Client: The target is cytochrome c from Alteromonas, possibly just one domain of it: MEIASSPAQPVEVTLAKSLTVNPRDVLTRYGCQGCHQVQGAGGTLGPSLDNVISEKGRAFFLRKVKEPQFNNSSSTMPQMPITDDELEALAEFLSSI

The starting binder is a nanobody: QVQLVESGGGLVQAGGSLRLSCAASGRSIIFYDTGWFRQAPGKEREIVGAIIVNSRKIYYADSVRGRVTISRDYAQNTVYLQMNSLKPEDTAVYYCAAAEVLDIDSIFSLDTADYWGQGTQVTVSS

In silico complex, binder last:
């Protein structure tokens, strides 16, 4: 049996933990704005993060941060010790701006 | 490559509750659409519900809507299925499944899920 799109009522995905992680603290902790602009602030070595979720999808963003070379083996974006909860909080923030 | 192991099944009386767990290893579940399927004896495997990464939405089959909740715990790398108000017709083997999300157009279904657990039996007595 295959379900491409269920008629089920959509429900917002809830993280197993409450959102105790401040996404702006995550941006600072990992230095994301050293190379990326967020809402007009930051460096320009990498692309702006304002539309990455809408243009590339949430899954692409999540994977790019955890596995920077997955889509480009020559990528110079560093692999950071970001936790999955921190990354989810960051993705939610970037989806809202 | 992710490995999935279900637990939490058992015998429960009608009207009761169970929480099923799907422990993942090898890779973080953050990269996967994940969901639960079930198969009753003599019936085809059917979806119970799923969490979709790109849309950040949860879908439930009509037969369980309002009675089940799917959730994730990233620290435990585990997907849960909370089942309430159980009925004898919920008796089945429940399977956790995952599909790696590779692009914005990825679809989660019985045919696209590449990773499956062994299943856990849920038996609801009247």
């Amino acid at each position: 049996m295959e379900i491409a799109s269920s008629p089920a009522q959509p429900v917002e995905v809830t993280l197993a933990k409450s959102l105790t992680v401040n996404p702006r603290d995550v941006l600072t902790r990992y230095g994301c704005q050293g190379c990326h602009q967020v809402q007009g602030a930051g460096g320009t070595l990498g692309p702006s993060l304002d539309n990455v979720i809408s243009e590339k999808g949430r899954a692409f963003f999540l994977r790019k941060v955890k596995e920077p070379q997955f889509n480009n083996s020559s990528s110079t974006m560093p692999q950071m010790p970001i936790t999955d909860d921190e990354l989810e909080a960051l993705a939610e923030f970037l989806s809202s701006i | 490559q992710v490995q999935l192991v279900e637990s939490g099944g058992g015998l429960v009386q009608a009207g009761g509750s169970l929480r099923l767990s799907c422990a993942a290893s090898g890779r973080s579940i953050i990269f996967y659409d994940t969901g639960w399927f079930r198969q009753a004896p003599g019936k085809e495997r059917e979806i119970v519900g799923a969490i979709i990464v790109n849309s950040r939405k949860i879908y439930y089959a009509d037969s369980v809507r309002g009675r089940v909740t799917i959730s994730r715990d990233y620290a435990q790398n585990t997907v849960y299925l909370q089942m309430n108000s159980l009925k004898p017709e919920d008796t089945a083997v429940y399977y956790c499944a995952a599909a790696e999300v590779l692009d914005i157009d990825s679809i989660f279904s019985l045919d696209t899920a590449d990773y499956w657990g062994q299943g856990t039996q849920v038996t609801v007595s009247s």

How does it sit?

Consultant: Mainly against the target's helices, with CDR2 also reaching a strand. Every structure and binding effect here, however plausible, is computed rather than measured. Numbering runs sequentially along each chain, not by an antibody scheme.

In CDR1, Arg27 forms a salt bridge with target Glu67, Ser28 hydrogen-bonds to target Asp84, and Ile30 and Phe31 rest against the helices. In CDR2, Asn54 hydrogen-bonds to the backbone of target Arg58 and Ala59, while Ile58 pairs with target Val11. Framework Tyr74 meets target Asp84 and Glu88, and CDR3 touches target Gly57, Ala59 and Arg63.

Client: What happens in the first trial, with S28T, I30P and R56P?

Consultant: The set is disfavored by the calculation. Binder Ser28 originally bonds to target Asp84, Ile30 fits against target Leu62, Asp84 and Leu87, and Arg56 pairs with target Glu92. The variant has no reliable pose. Prolines restrict the backbone and may distort both loops, but no single mutation can be blamed.

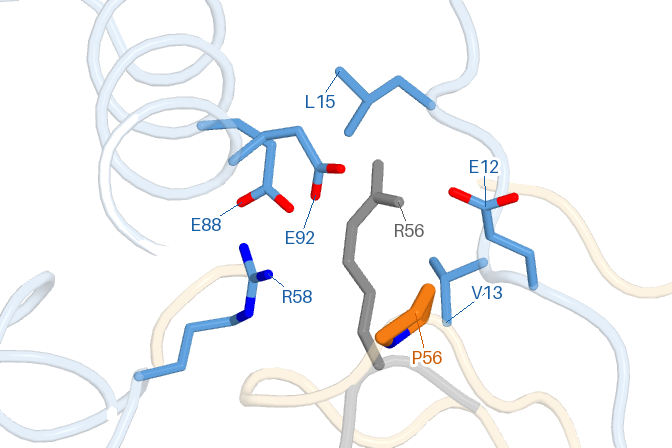
R56P, laid onto the earlier pose near target Arg58 and Glu92, with the old side chain gray, the new one orange and target residues blue. Throughout, dashed lines are the polar contacts of just the one model drawn; the discussion ignores those that don't recur across predictions.

Client: And I30L by itself?

Consultant: It is disfavored too, so the start remains the running best. The fit of binder Ile30 against target Leu62, Asp84 and Leu87 gives way to an uncertain placement. Leucine is equally large and similarly hydrophobic but branches farther from the backbone, which suggests that shape matters here.

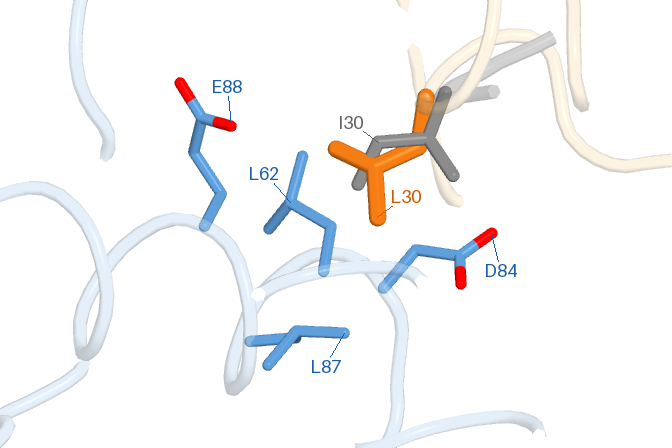
I30L beside target Leu62, Asp84, Leu87 and Glu88.

Client: How about R56S, in CDR2?

Consultant: The calculation favors it, and it becomes the running best. Binder Arg56 has a salt bridge with target Glu92, but also lies against target Arg58, positive charge beside positive charge. Serine gives up the bridge and still touches that arginine, and the pose shifts. Relief from repulsion or crowding may outweigh the lost pairing.

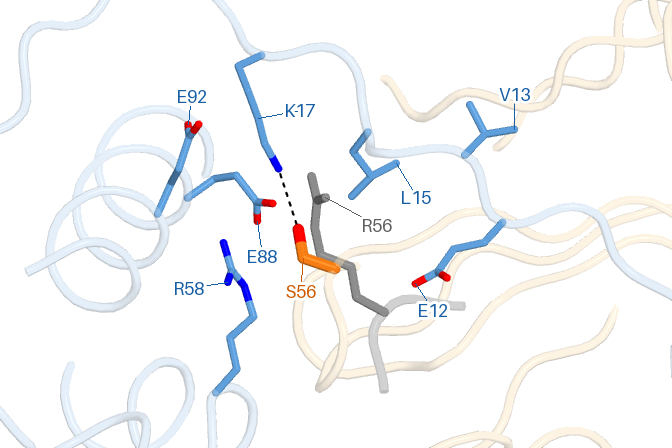
R56S with target Leu15, Arg58, Glu88 and Glu92.

Client: What does T112L do in CDR3?

Consultant: It is strongly disfavored. Binder Thr112 has no consistent contact with the target, yet with leucine the complex cannot be placed confidently. The contacts don't explain this; an effect on the loop's own shape is one possibility.

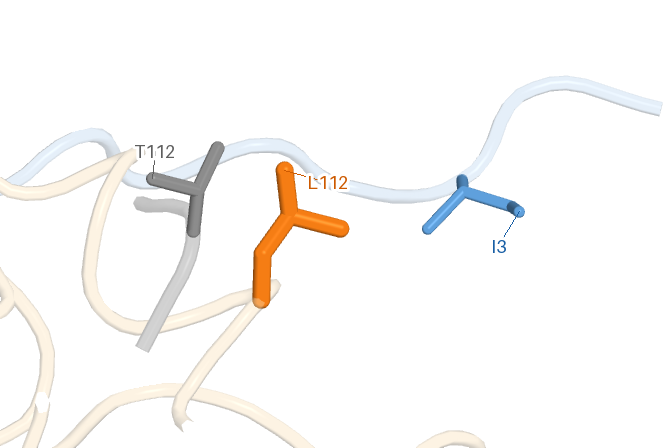
T112L near target Ile3.

Client: Suppose R27G, S28N and I51E go in together.

Consultant: The calculation disfavors that combination by a wide margin, and no dependable pose emerges. Glycine removes the side chain that pairs with target Glu67, asparagine alters the binder's hydrogen-bond partner for target Asp84, and glutamate puts a charge at binder position 51, which had no steady target contact. Any of these could contribute.

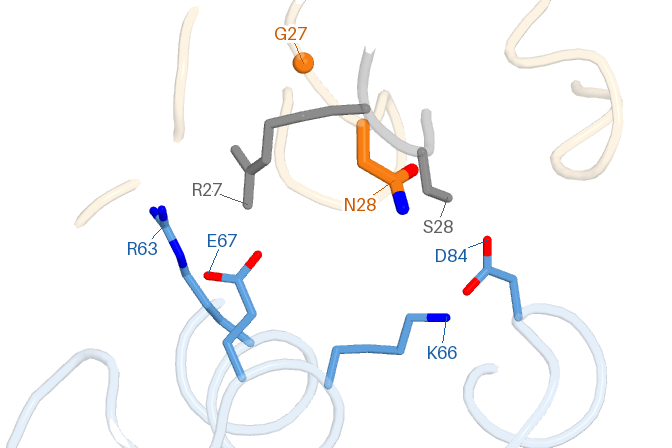
S28N and R27G with target Arg63, Lys66, Glu67 and Asp84.

Client: What about S56K?

Consultant: Lysine is disfavored relative to the running best, so serine stays. Binder Ser56 sits against target Arg58, whereas the lysine variant's position is unclear. A long, positive side chain plausibly restores the problem that arginine had beside that residue.

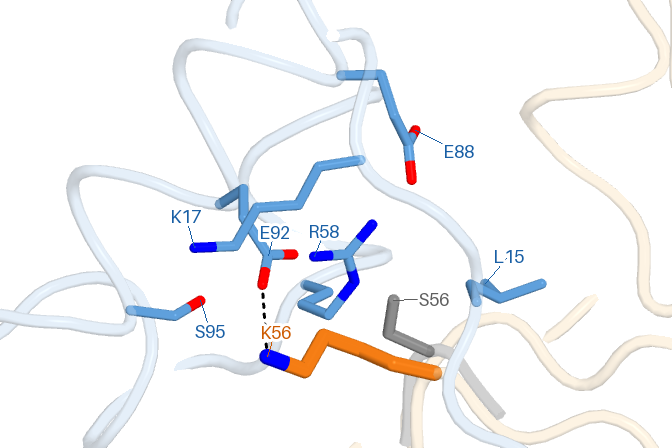
S56K among target Lys17, Arg58, Glu88 and Glu92.

Client: How does F31W fare in CDR1?

Consultant: It is heavily disfavored by the calculation. Binder Phe31 lies against target Arg63 and Lys66, whose side chains offer hydrocarbon stretches beneath their charged tips. Tryptophan yields no trustworthy pose, perhaps because its larger ring system cannot fit against this helix.

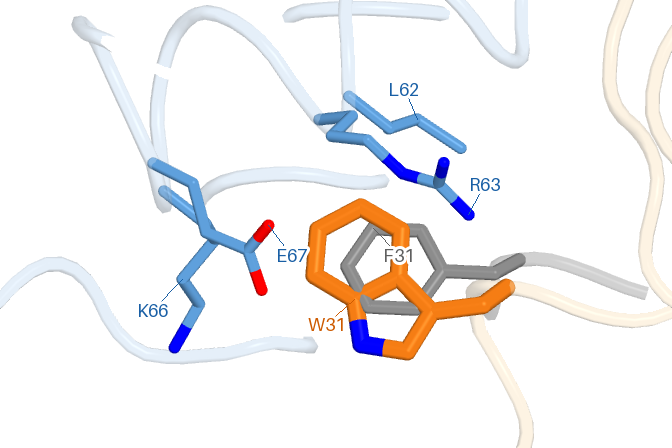
F31W facing target Leu62, Arg63, Lys66 and Glu67.

Client: And A113V, in CDR3?

Consultant: The calculation is essentially indifferent, and the mutation is not kept. Neither alanine nor valine holds a contact with the target. The pose shifts and binder Ile104 loses its touch on target Lys56, at little apparent cost.

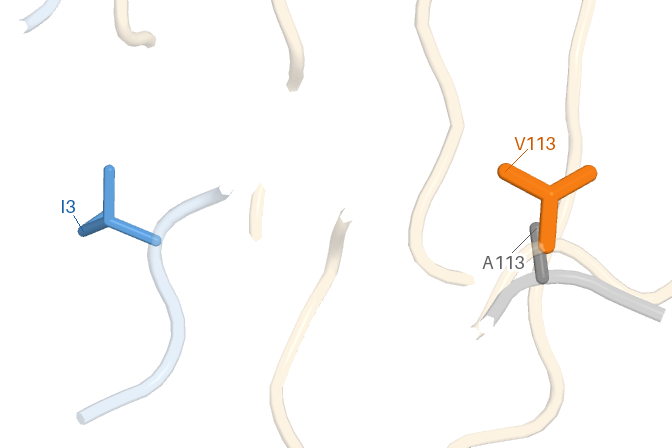
A113V near target Ile3.

Client: What comes of D111Y?

Consultant: This one is disfavored. Binder Asp111 hydrogen-bonds to target Ser5, near the target's N-terminus, and the tyrosine variant has no well-defined pose. A bulky, neutral ring may be a poor substitute for the short carboxylate accepting that bond.

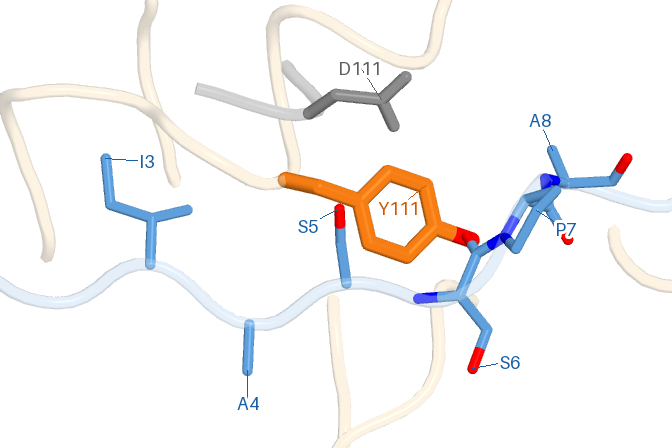
D111Y, laid onto the earlier pose, beside target residues Ile3 through Ala8.

Client: Does I51V change anything?

Consultant: It comes out about level with the running best and is not carried forward. Binder Ile51 has no lasting target contact, while valine touches target Leu15 in a shifted pose, and binder Ile58 gains contact with target Val13. Extra hydrophobic contacts do not automatically improve predicted binding.

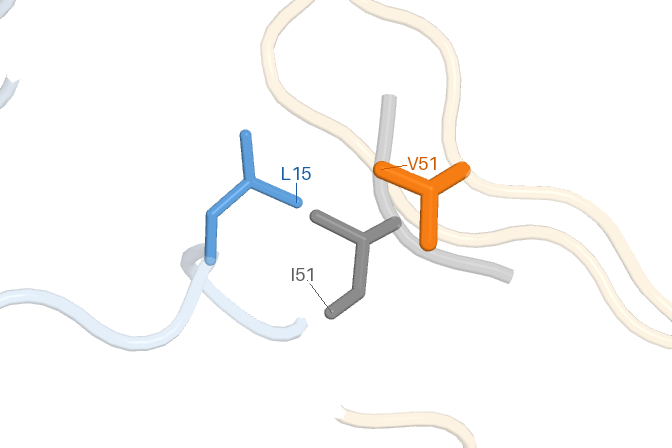
I51V beside target Leu15.

Client: What if the mutation is D111T?

Consultant: The calculation strongly disfavors it. The binder again gives up the aspartate that bonds to target Ser5, and its placement becomes uncertain. Threonine is small, so bulk alone cannot explain both results at this position. The carboxylate may matter, either for that bond or for the shape of CDR3.

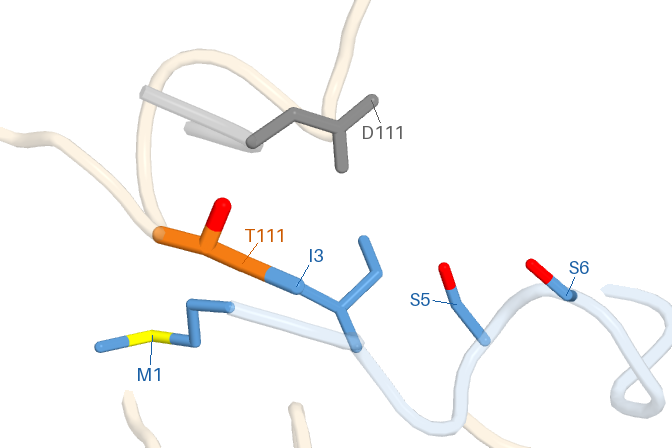
D111T with target Met1, Ile3, Ser5 and Ser6.

Client: How do S56D, F108N and L110Y do as a group?

Consultant: They are sharply disfavored, with no reliable pose to inspect. Aspartate might seem a good partner for target Arg58, which binder Ser56 touches, but it is never tried alone. Binder Phe108 and Leu110 make no steady target contact, though they could support CDR3 internally. The cause remains unresolved.

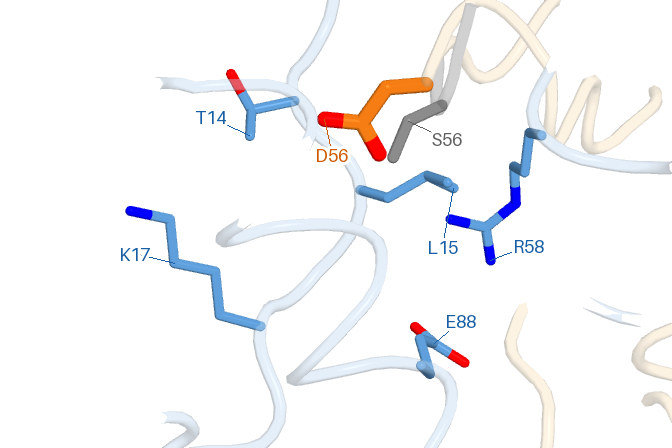
S56D near target Leu15, Lys17, Arg58 and Glu88.

Client: Take S28R, Y59R and L102T together.

Consultant: The trio is favored by the calculation, and all three join R56S in the running best. Binder position 28 trades a hydrogen bond with target Asp84 for a salt bridge. Position 59 goes from resting on target Pro10 to grazing target Val11 and Glu12, and position 102 has no stable contact before or after.

Elsewhere, binder Lys57 loses a salt bridge with target Glu12, and binder Ile104 leaves target Lys56. The new charge pair is an appealing explanation, but no variant isolates it.

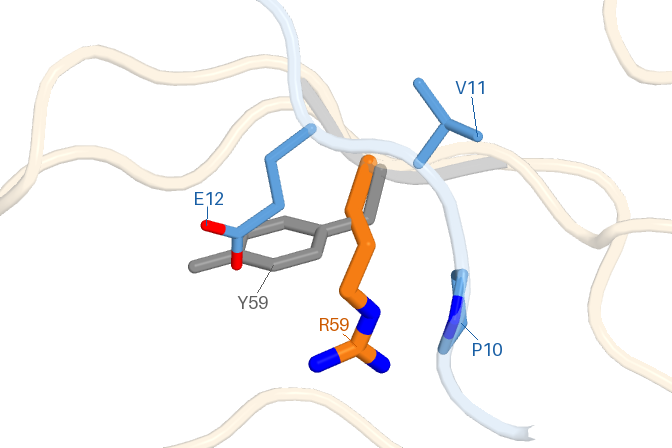
Y59R beside target Pro10, Val11 and Glu12.

Client: What is the result for F31L?

Consultant: Leucine is favored and enters the running best. Binder Phe31 by now touches target Leu62, Arg63 and Lys66; leucine keeps the first two and releases the lysine. Binder Arg72 also gains contact with target Leu15. Taken with the tryptophan result, this suggests that a smaller hydrophobic side chain seats better against the helix.

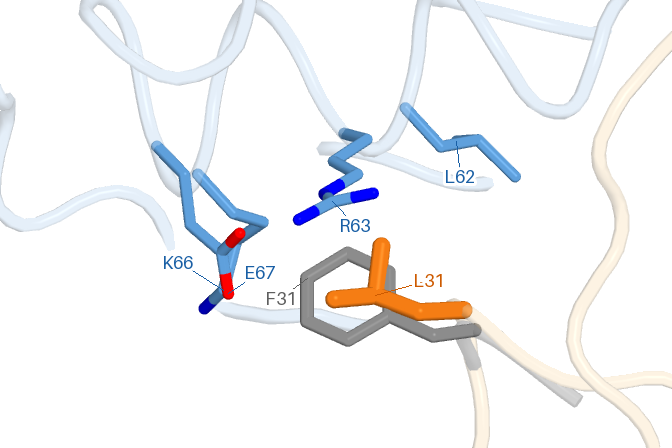
F31L facing target Leu62, Arg63, Lys66 and Glu67.

Client: And N54D, in CDR2?

Consultant: The calculation disfavors it, so asparagine stays. Both side chains hydrogen-bond to the backbone of target Arg58 and Ala59, and binder Ile104 even regains target Lys56. The contacts don't account for the decline, although a charged group may pay more to shed water there than a neutral amide does.

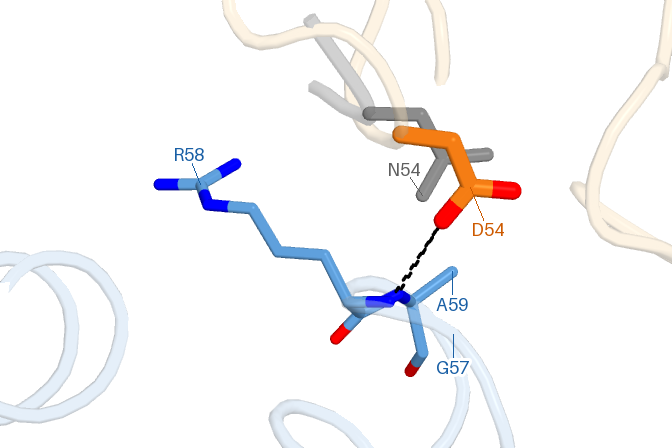
N54D with target Gly57, Arg58 and Ala59.

Client: What does S109E bring in CDR3?

Consultant: It is neither favored nor disfavored, and the running best stands. Neither serine nor glutamate steadily engages the target. Elsewhere, binder Lys57 swaps a hydrogen bond with target Thr14 for a salt bridge with target Glu12. Binder Arg59 and Tyr60 gain contacts with target Pro10 and Val13, respectively, while binder Arg72 loses target Leu15. These changes may roughly cancel.

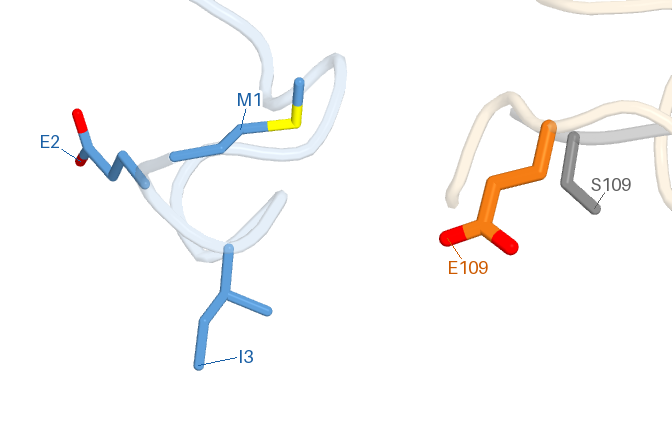
S109E near target Met1, Glu2 and Ile3.

Client: Which design is best overall?

Consultant: The one carrying S28R, F31L, R56S, Y59R and L102T. The calculation strongly favors it over the start, and its predicted interface is confident. Its sequence is: QVQLVESGGGLVQAGGSLRLSCAASGRRIILYDTGWFRQAPGKEREIVGAIIVNSSKIRYADSVRGRVTISRDYAQNTVYLQMNSLKPEDTAVYYCAAAEVTDIDSIFSLDTADYWGQGTQVTVSS

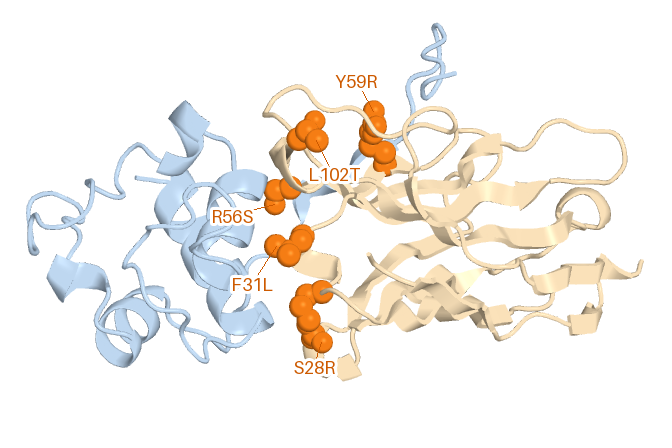
The whole final complex, with the target pale blue, the binder pale orange and the side chains that differ from the start as orange spheres.

Client: So what does this target want from a binder?

Consultant: On the helices, the predictions favor well-fitted hydrophobic side chains in CDR1: Ile30 against target Leu62 and Leu87, and Leu31 against target Leu62 and Arg63. Around them, binder Arg27, Arg28 and Arg72 pair with target Glu67, Asp84 and Glu88, respectively, and binder Tyr74 hydrogen-bonds to that last glutamate. Those polar contacts are not tested individually.

Near target Arg58, the predictions favor small, neutral, polar residues, namely binder Asn54 and Ser56. In the final model, the backbones of binder Ser56, Ile58 and Tyr60 bond to target Leu15, Val13 and Val11, pairing the nanobody with the target's strand.

In the binder, the predictions argue against leucine at 30, tryptophan at 31, aspartate at 54, a long positive side chain at 56, tyrosine or threonine at 111, and leucine at 112. That last case shows that a residue with no steady target contact is not necessarily free to change.